# Substitutions in a minibinder against a bacterial peptidase M15A domain protein

The target was a bacterial Peptidase M15A C-terminal domain-containing protein.

Target sequence: MITVNDYFMGRREQHPLALTPDIERRAERTVSVVNALLAKAMADGIHPVRNPNTGSAVSSGWRPPAINAATSGAAVNSRHMTGEAVDLYDPDGDIDDWLLSPNGQAALASVGLWMEHPSATKGWAHLQTVPPRSRNRVFYP

Starting minibinder sequence: LRERFRRDAALVRRMARELRAGAGSEDAEGLARLVERSREVILRYFPYVRDFPSAGPRWQELRAARREVKEALERARRAEAARQ

A model of the two together, with the target as the first chain:
């Protein structure tokens, strides 16, 4: 399970002018939906691992503009900037493998999440609450 | 740090060999043990991926071998359920 504090990673305090009520609302929804997904994953024997660098299962949550610009490979209009995406720590690939399974795909559809294909997310799992342009449950960046 | 990296790289190579051998020969209980043991090895090795160029491909190879065993385990469990 993750918390709203885990998702924000202390960045609300460091970048207060980038934070809006809409971002807070979306982040709370993202945390809620991701925890619903994680409950299903844990029922199937998936055990999230704590990232030692961030102190939680979240490798990246909300990215204010300065953080996003400093993040290698990040899209200019990343869903992390709007509070609509999360990267979960996935060093063993168990989260991504489960997400691609029939149970994981059904769980994603039931809670309203879309995932990046694991070929683009080695070491993490990217989830977002907004569909990609393709509308595919699994998308490529 | 470098000596530890070399020791852990050898552990990863051994674990990958055990996973590949077990995927074709172990029953569900043995496959489950391989999945559990390999998790500890992969988590131990992952921090090197950031700092050592050779670590990334080795980590990916271990993950691929582990995925094969996980798939074999799922098949074995499905086959057991069908016989009941």
């Amino acid at each position: 399970m993750i918390t709203v504090n885990d998702y924000f990673m202390g960045r609300r305090e460091q970048h207060p002018l980038a934070l809006t009520p809409d971002i807070e609302r979306r982040a709370e929804r993202t945390v809620s939906v991701v925890n619903a997904l994680l409950a299903k994953a844990m029922a199937d024997g998936i055990h999230p691992v704590r990232n030692p660098n961030t102190g939680s299962a979240v490798s990246s949550g909300w990215r204010p503009p300065a953080i996003n610009a400093a993040t290698s490979g990040a899209a200019v209009n990343s869903r992390h900037m709007t509070g609509e995406a999360v990267d979960l720590y996935d060093p063993d690939g168990d989260i991504d493998d489960w997400l691609l399974s029939p149970n994981g795909q059904a769980a994603l559809a039931s809670v309203g999440l879309w995932m990046e294909h694991p070929s683009a997310t080695k070491g993490w799992a990217h989830l977002q609450t907004v569909p990609p342009r393709s509308r595919n449950r699994v998308f490529y960046p | 740090l470098r000596e530890r990296f070399r020791r852990d790289a050898a552990l990863v190579r051994r674990m990958a060999r055990e996973l590949r051998a077990g995927a074709g020969s172990e029953d569900a209980e043995g496959l489950a043990r391989l999945v559990e043991r390999s998790r500890e090895v992969i988590l131990r090795y992952f921090p090197y991926v950031r700092d050592f160029p050779s670590a990334g491909p080795r980590w990916q190879e271990l993950r691929a071998a582990r995925r094969e065993v996980k798939e074999a385990l799922e098949r074995a469990r499905r086959a057991e359920a069908a016989r009941q």

Every structure and binding outcome described here came from a computational prediction, and none was measured in an experiment.

## Round 1: Arginine 67 to leucine

In the starting design, the first incumbent, Arg67 on binder helix 3 formed a salt bridge with target Asp97. With leucine there, the design ranked far worse. Leu67 still lay against Asp97 but could not pair with its charge, which probably explained the loss.

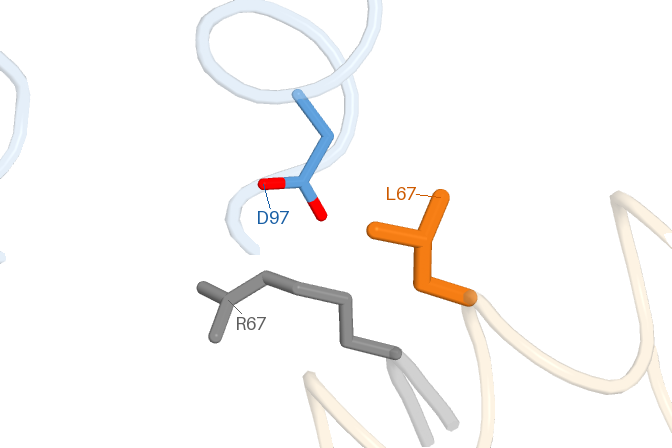
Arginine 67 to leucine beside target Asp97, with the old side chain in gray, the new one in orange and the target in blue. Dashes in these pictures mark polar contacts in a single prediction; the discussion ignores those that don't recur across predictions.

## Round 2: Arginine 63 to leucine

Binder Arg63, a turn earlier on helix 3, rested against target Asp92. The leucine variant came out far behind in the prediction and could not be placed reliably on the target. A hydrocarbon side chain may have been a poor neighbor for this acidic loop.

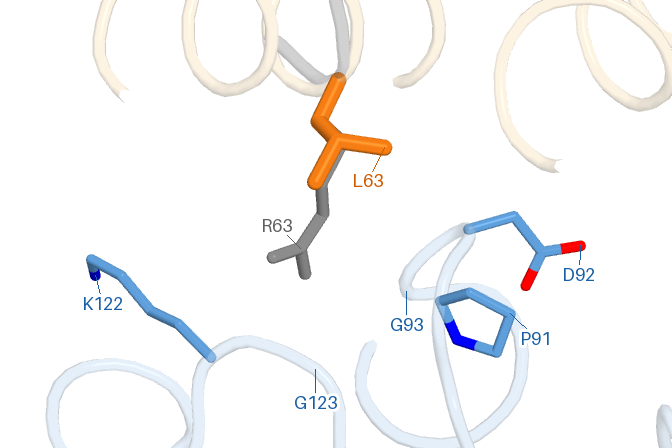
Arginine 63 to leucine, overlaid on the incumbent's pose, with target Pro91, Asp92, Gly93, Lys122 and Gly123.

## Round 3: Arginine 66 to lysine

Arg66 on binder helix 3 made a salt bridge with target Asp94. Substituting lysine was expected to reduce affinity sharply. Lys66 paired with target Asp92 and Asp94, and binder Arg63 gained contacts with target Asp92, Gly93 and Asp97, while binder Lys70 lost its bridge to Asp97. These shifts did not readily explain so large a drop, but positive charge alone seemed insufficient at position 66.

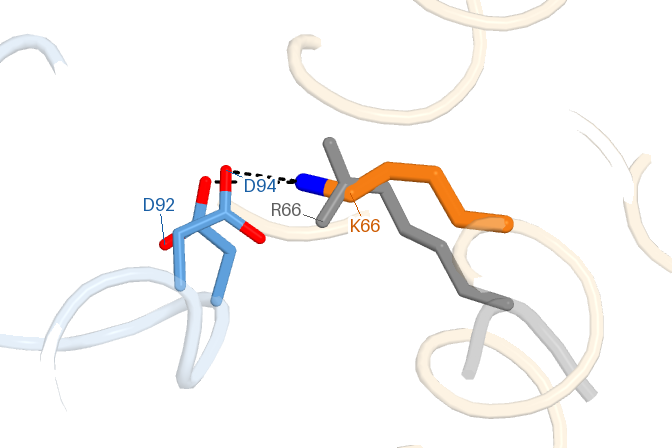
Arginine 66 to lysine, with target Asp92 and Asp94.

## Round 4: Arginine 63 to alanine and lysine 70 to asparagine

On binder helix 3, Arg63 touched target Asp92, and Lys70 bridged target Asp94 and Asp97. The double substitution ranked far worse, leaving the binding arrangement uncertain. Removing positive charge opposite the aspartates was a plausible cause, though the share of each substitution could not be separated.

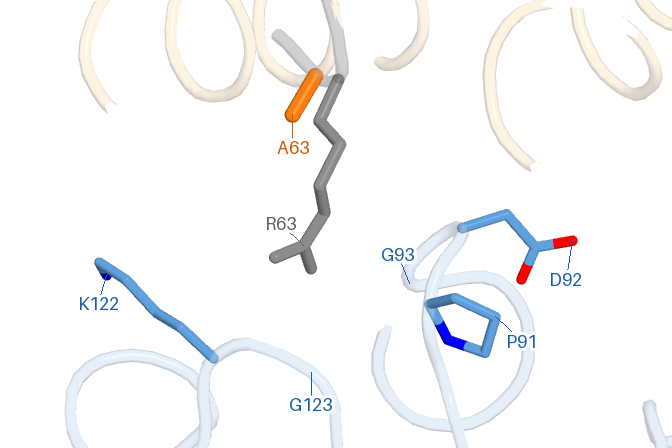
Arginine 63 to alanine, overlaid on the incumbent's pose, with target Pro91, Asp92, Gly93, Lys122 and Gly123.

## Round 5: Arginine 39 to threonine

From binder helix 2, Arg39 hydrogen-bonded to the backbone of target His47 and formed a salt bridge with target Asp92. Threonine put the design far behind in the prediction, and no dependable complex emerged. Being short and neutral, it presumably lacked both the reach and the charge to engage the aspartate.

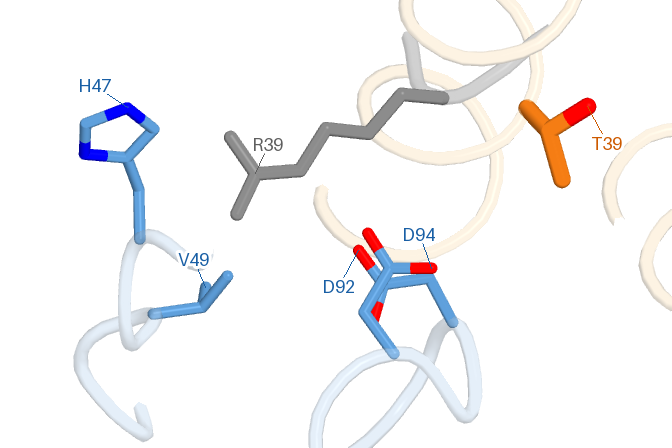
Arginine 39 to threonine, overlaid on the incumbent's pose, with target His47, Val49, Asp92 and Asp94.

## Round 6: Glutamine 60 to glutamate

Gln60 on binder helix 3 lay against target Lys122. The glutamate variant ranked better and became the incumbent. Glu60, similar in shape but negatively charged, kept that packing and added a salt bridge to Lys122. The charge pairing may have helped, although this comparison could not distinguish gaining glutamate from losing glutamine.

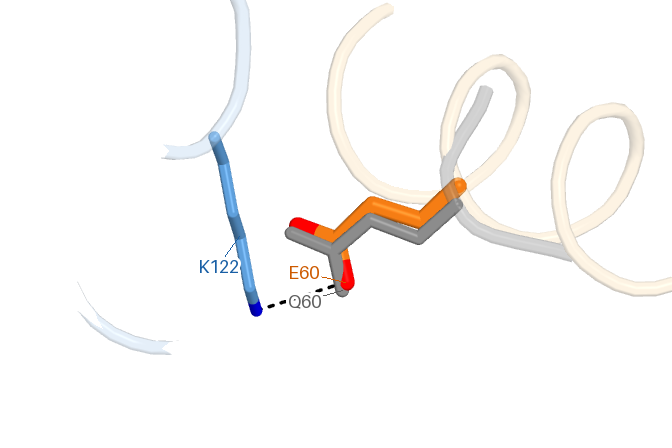
Glutamine 60 to glutamate, with target Lys122.

## Round 7: Valine 12 to isoleucine

Val12 on binder helix 1 had no persistent contact with the target. Isoleucine ranked worse than the incumbent. It did not engage the target either, so the contacts offered no explanation, though the extra bulk might have disturbed the binder's own packing.

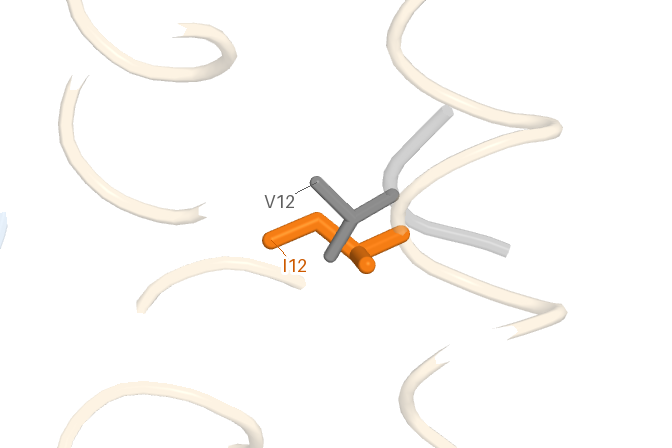
Valine 12 to isoleucine, with no target residue near enough to draw.

## Round 8: Leucine 43 to alanine

Leu43 on binder helix 2 nestled against target Val49 and Pro91. Trimming it to alanine was expected to reduce affinity greatly, and the prediction gave no trustworthy placement. A methyl group was probably too small to cover this nonpolar patch and shield it from water.

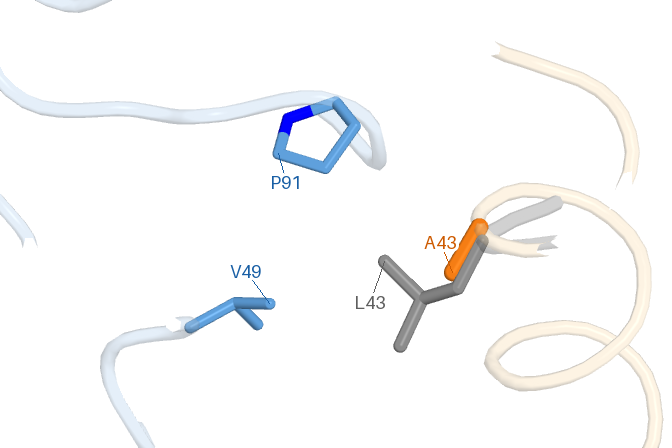
Leucine 43 to alanine, overlaid on the incumbent's pose, with target Val49 and Pro91.

## Round 9: Arginine 66 to histidine and arginine 67 to aspartate

Binder Arg66 and Arg67 paired with target Asp94 and Asp97, respectively. This variant came out far behind in the prediction, without a well-defined position on the target. Histidine is mostly neutral and aspartate is negative, so together they likely replaced attraction to the acidic surface with some repulsion.

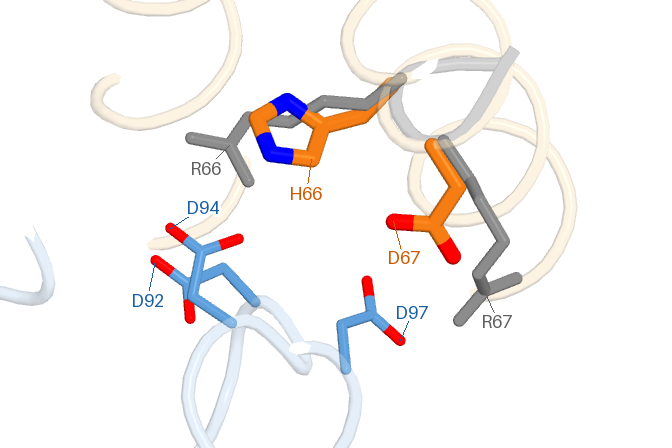
Arginine 66 to histidine and arginine 67 to aspartate, overlaid on the incumbent's pose, with target Asp92, Asp94 and Asp97.

## Round 10: Glutamate 60 to alanine

Binder Glu60 leaned on target Lys122 and formed a salt bridge with it. Alanine ranked about the same, and the incumbent kept its glutamate. Ala60 made no lasting target contact, while binder Ile42 gained packing against target Pro91. Either the salt bridge contributed little or the new packing offset its loss, a reminder that a visible contact need not be essential.

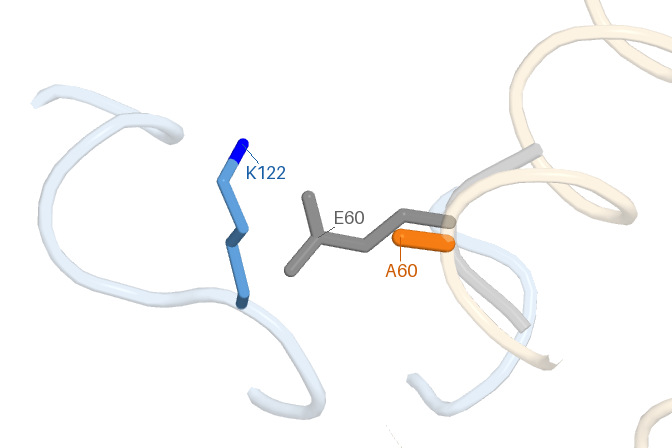
Glutamate 60 to alanine, with target Lys122.

## Round 11: Arginine 66 to isoleucine and arginine 67 to glycine

In the incumbent, Arg66 and Arg67 still held their salt bridges to target Asp94 and Asp97. The isoleucine and glycine pair ranked far worse and yielded no convincing complex. Lost charge was a likely cause, and glycine, which tends to destabilize helices, may also have loosened helix 3.

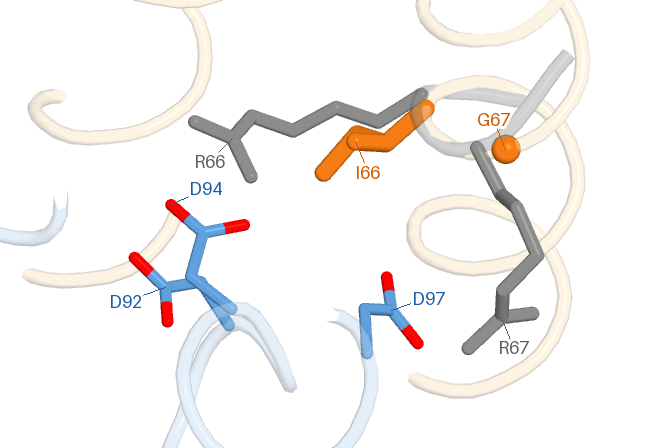
Arginine 66 to isoleucine and arginine 67 to glycine, overlaid on the incumbent's pose, with target Asp92, Asp94 and Asp97.

## Round 12: Lysine 70 to histidine

Binder Lys70 shared its charge between target Asp94 and Asp97. A large reduction in affinity was predicted for histidine. His70 only grazed Asp94, and a new salt bridge from binder Arg63 to target Asp97 did not make up the difference. The position appeared to need the length and dependable charge of lysine.

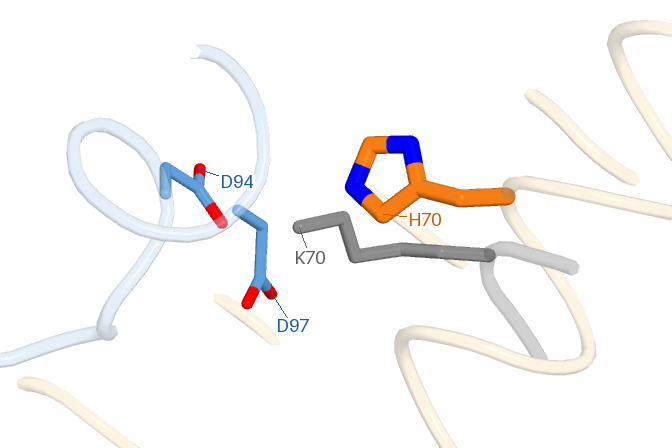
Lysine 70 to histidine, with target Asp94 and Asp97.

## Round 13: Arginine 67 to tyrosine

This substitution replaced binder Arg67, a salt-bridge partner of target Asp97. The design fell far behind in the prediction. Tyr67 rested on Asp97, while binder Arg63 bridged to that aspartate and met target Gly93 through packing and a backbone hydrogen bond. As with leucine, touching the aspartate seemed a poor replacement for pairing with its charge.

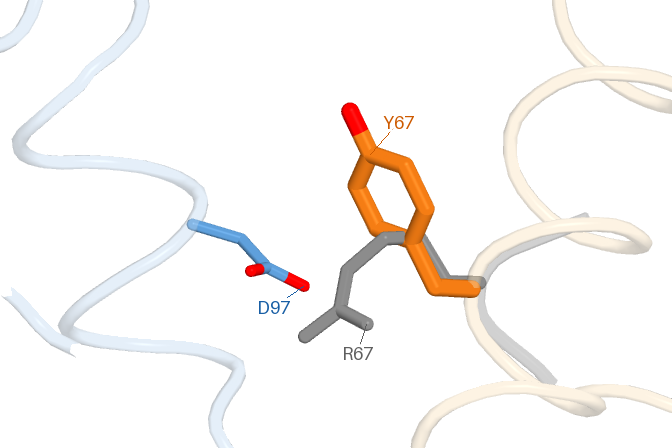
Arginine 67 to tyrosine, with target Asp97.

## Round 14: Arginine 39 to lysine and leucine 43 to phenylalanine

Binder Arg39 lay against target His47, hydrogen-bonded to its backbone and paired with target Asp92, while binder Leu43 covered target Val49 and Pro91. Together, the substitutions were expected to enhance affinity, and they joined Glu60 in a new incumbent.

Lys39 gave up His47 and bridged target Asp92 and Asp94. Phe43 kept the leucine's partners and extended to target Tyr89 and Asp92. Elsewhere, binder Ile42 gained contact with target Pro91, and binder Arg66 gained a bridge to Asp92. Packing was lost between binder Glu60 and target Lys122, and between binder Arg63 and target Asp92. Broader coverage by the ring or better charge pairing could have explained the gain, but neither substitution was tested alone.

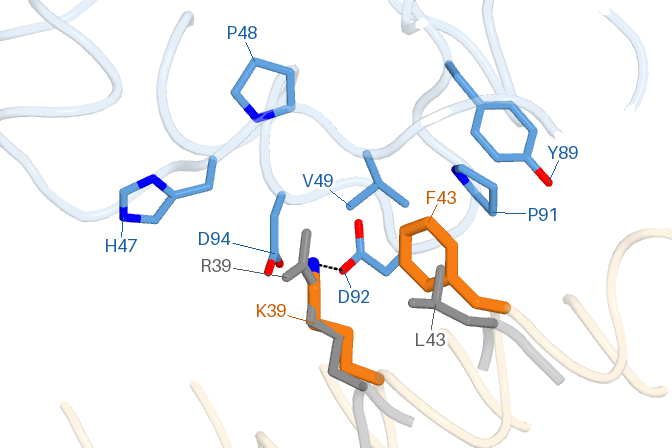
Arginine 39 to lysine and leucine 43 to phenylalanine, with target His47, Val49, Tyr89, Pro91, Asp92 and Asp94.

## Round 15: Isoleucine 42 to tryptophan

Ile42 on binder helix 2 sat against target Pro91 and Asp92. Tryptophan ranked far worse than the new incumbent, and the binder's placement became unreliable. The large indole ring probably did not fit so close to the target loop.

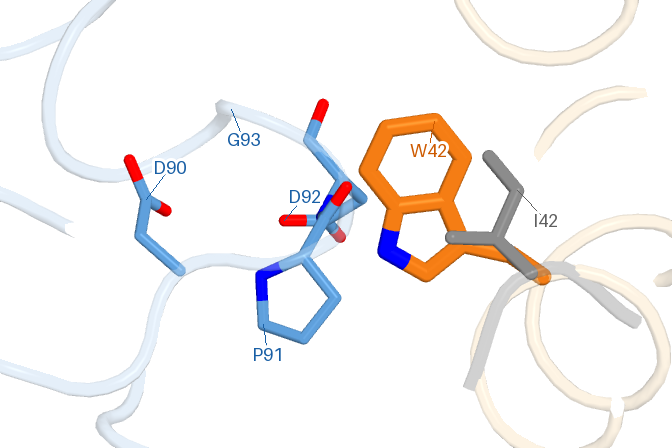
Isoleucine 42 to tryptophan, overlaid on the incumbent's pose, with target Asp90, Pro91, Asp92 and Gly93.

## Round 16: Isoleucine 42 to leucine

Binder Ile42, in contact with target Pro91 and Asp92, was next exchanged for its isomer. Leucine came out far behind in the prediction, with no assured binding geometry. Because the two residues have the same size but branch at different carbons, this suggested that shape mattered here as well as bulk.

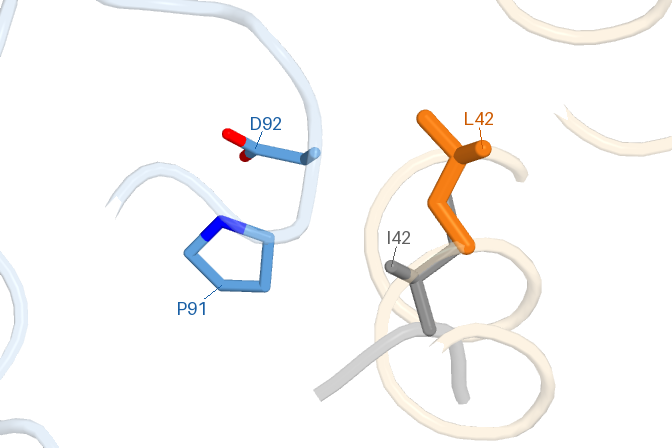
Isoleucine 42 to leucine, with target Pro91 and Asp92.

## Round 17: Lysine 70 to phenylalanine

Binder Lys70 remained paired with target Asp94 and Asp97. Phenylalanine was expected to reduce affinity severely, and the complex could not be modelled with confidence. A nonpolar ring cannot form salt bridges, so the result supported the inference from histidine that this site favored a positive charge.

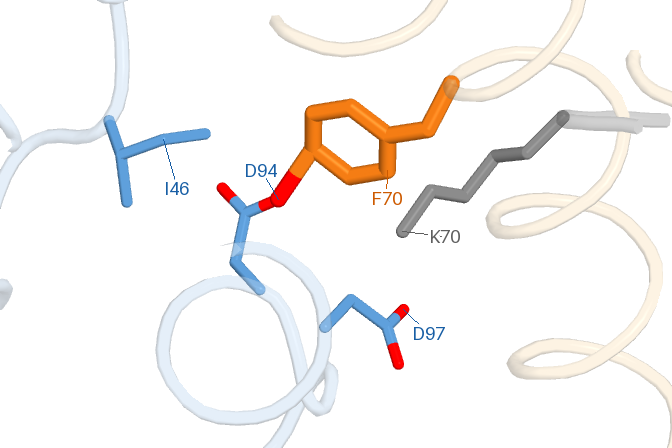
Lysine 70 to phenylalanine, with target Ile46, Asp94 and Asp97.

## Round 18: Glutamate 60 to arginine

Binder Glu60 formed a salt bridge with target Lys122. With the charge reversed, the design ranked far worse. Arg60 found no stable partner on the target and may have been repelled by Lys122. Since alanine had been tolerated, the damage more likely came from introducing arginine than from losing the bridge.

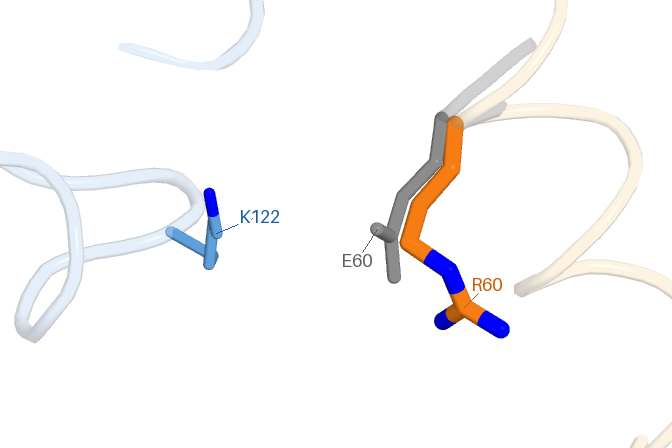
Glutamate 60 to arginine, with target Lys122.

## Round 19: Aspartate 8 to glutamate

Asp8 on binder helix 1 made no consistent contact with the target. Glutamate came out ahead in the prediction and was carried forward. Glu8 did not engage the target either, and the only contact change was that binder Trp59 stopped packing against target Pro91. The contacts did not explain the gain, though glutamate's stronger preference for helices may have steadied the binder.

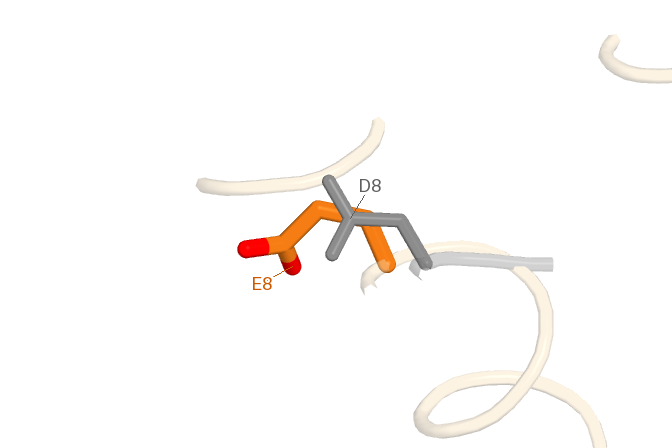
Aspartate 8 to glutamate, with no target residue near enough to draw.

## The resulting design and what the target favored

The best design overall came from round 19 and ranked far better than the start, with a confidently predicted interface. It carried aspartate 8 to glutamate, arginine 39 to lysine, leucine 43 to phenylalanine and glutamine 60 to glutamate.

Final minibinder sequence: LRERFRREAALVRRMARELRAGAGSEDAEGLARLVERSKEVIFRYFPYVRDFPSAGPRWEELRAARREVKEALERARRAEAARQ

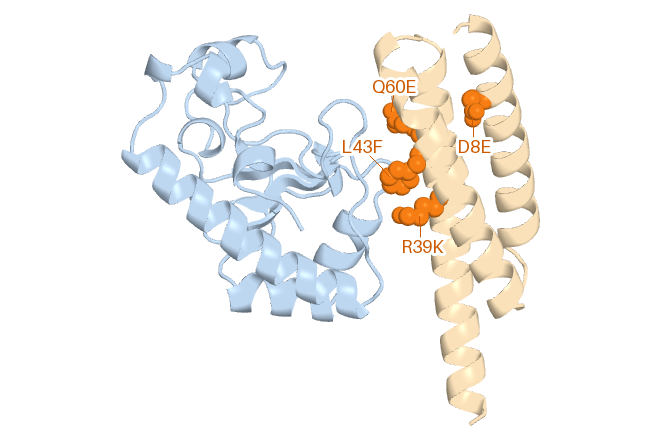
The whole final complex, with the target in pale blue, the binder in pale orange and the side chains that differ from the start as orange spheres.

The predictions favored long, positive side chains opposite target Asp92, Asp94 and Asp97. Binder Lys39 and Arg66 paired with Asp92 and Asp94, and binder Lys70 with Asp94 and Asp97. Arginine was also preferred at binder positions 63 and 67, although neither was among the final model's steady contacts.

Around target Pro91, the predictions favored well-fitted hydrophobic residues: isoleucine at binder position 42 and a large nonpolar side chain at 43, where phenylalanine did well alongside Lys39. Binder Phe46 covered target Tyr89, Pro91 and Gly123, while binder Trp59 hydrogen-bonded to the Pro91 backbone and lay against target Lys122 and Gly123. Neither Phe46 nor Trp59 was varied. Near target Lys122, binder position 60 accepted glutamate or alanine.

The changes to avoid, by these predictions, were neutral or acidic replacements facing the aspartates, arginine at binder position 60, a very small residue at 43 and a bulky ring at 42. Even close substitutes, such as lysine at 66 or leucine at 42, were strongly disfavored.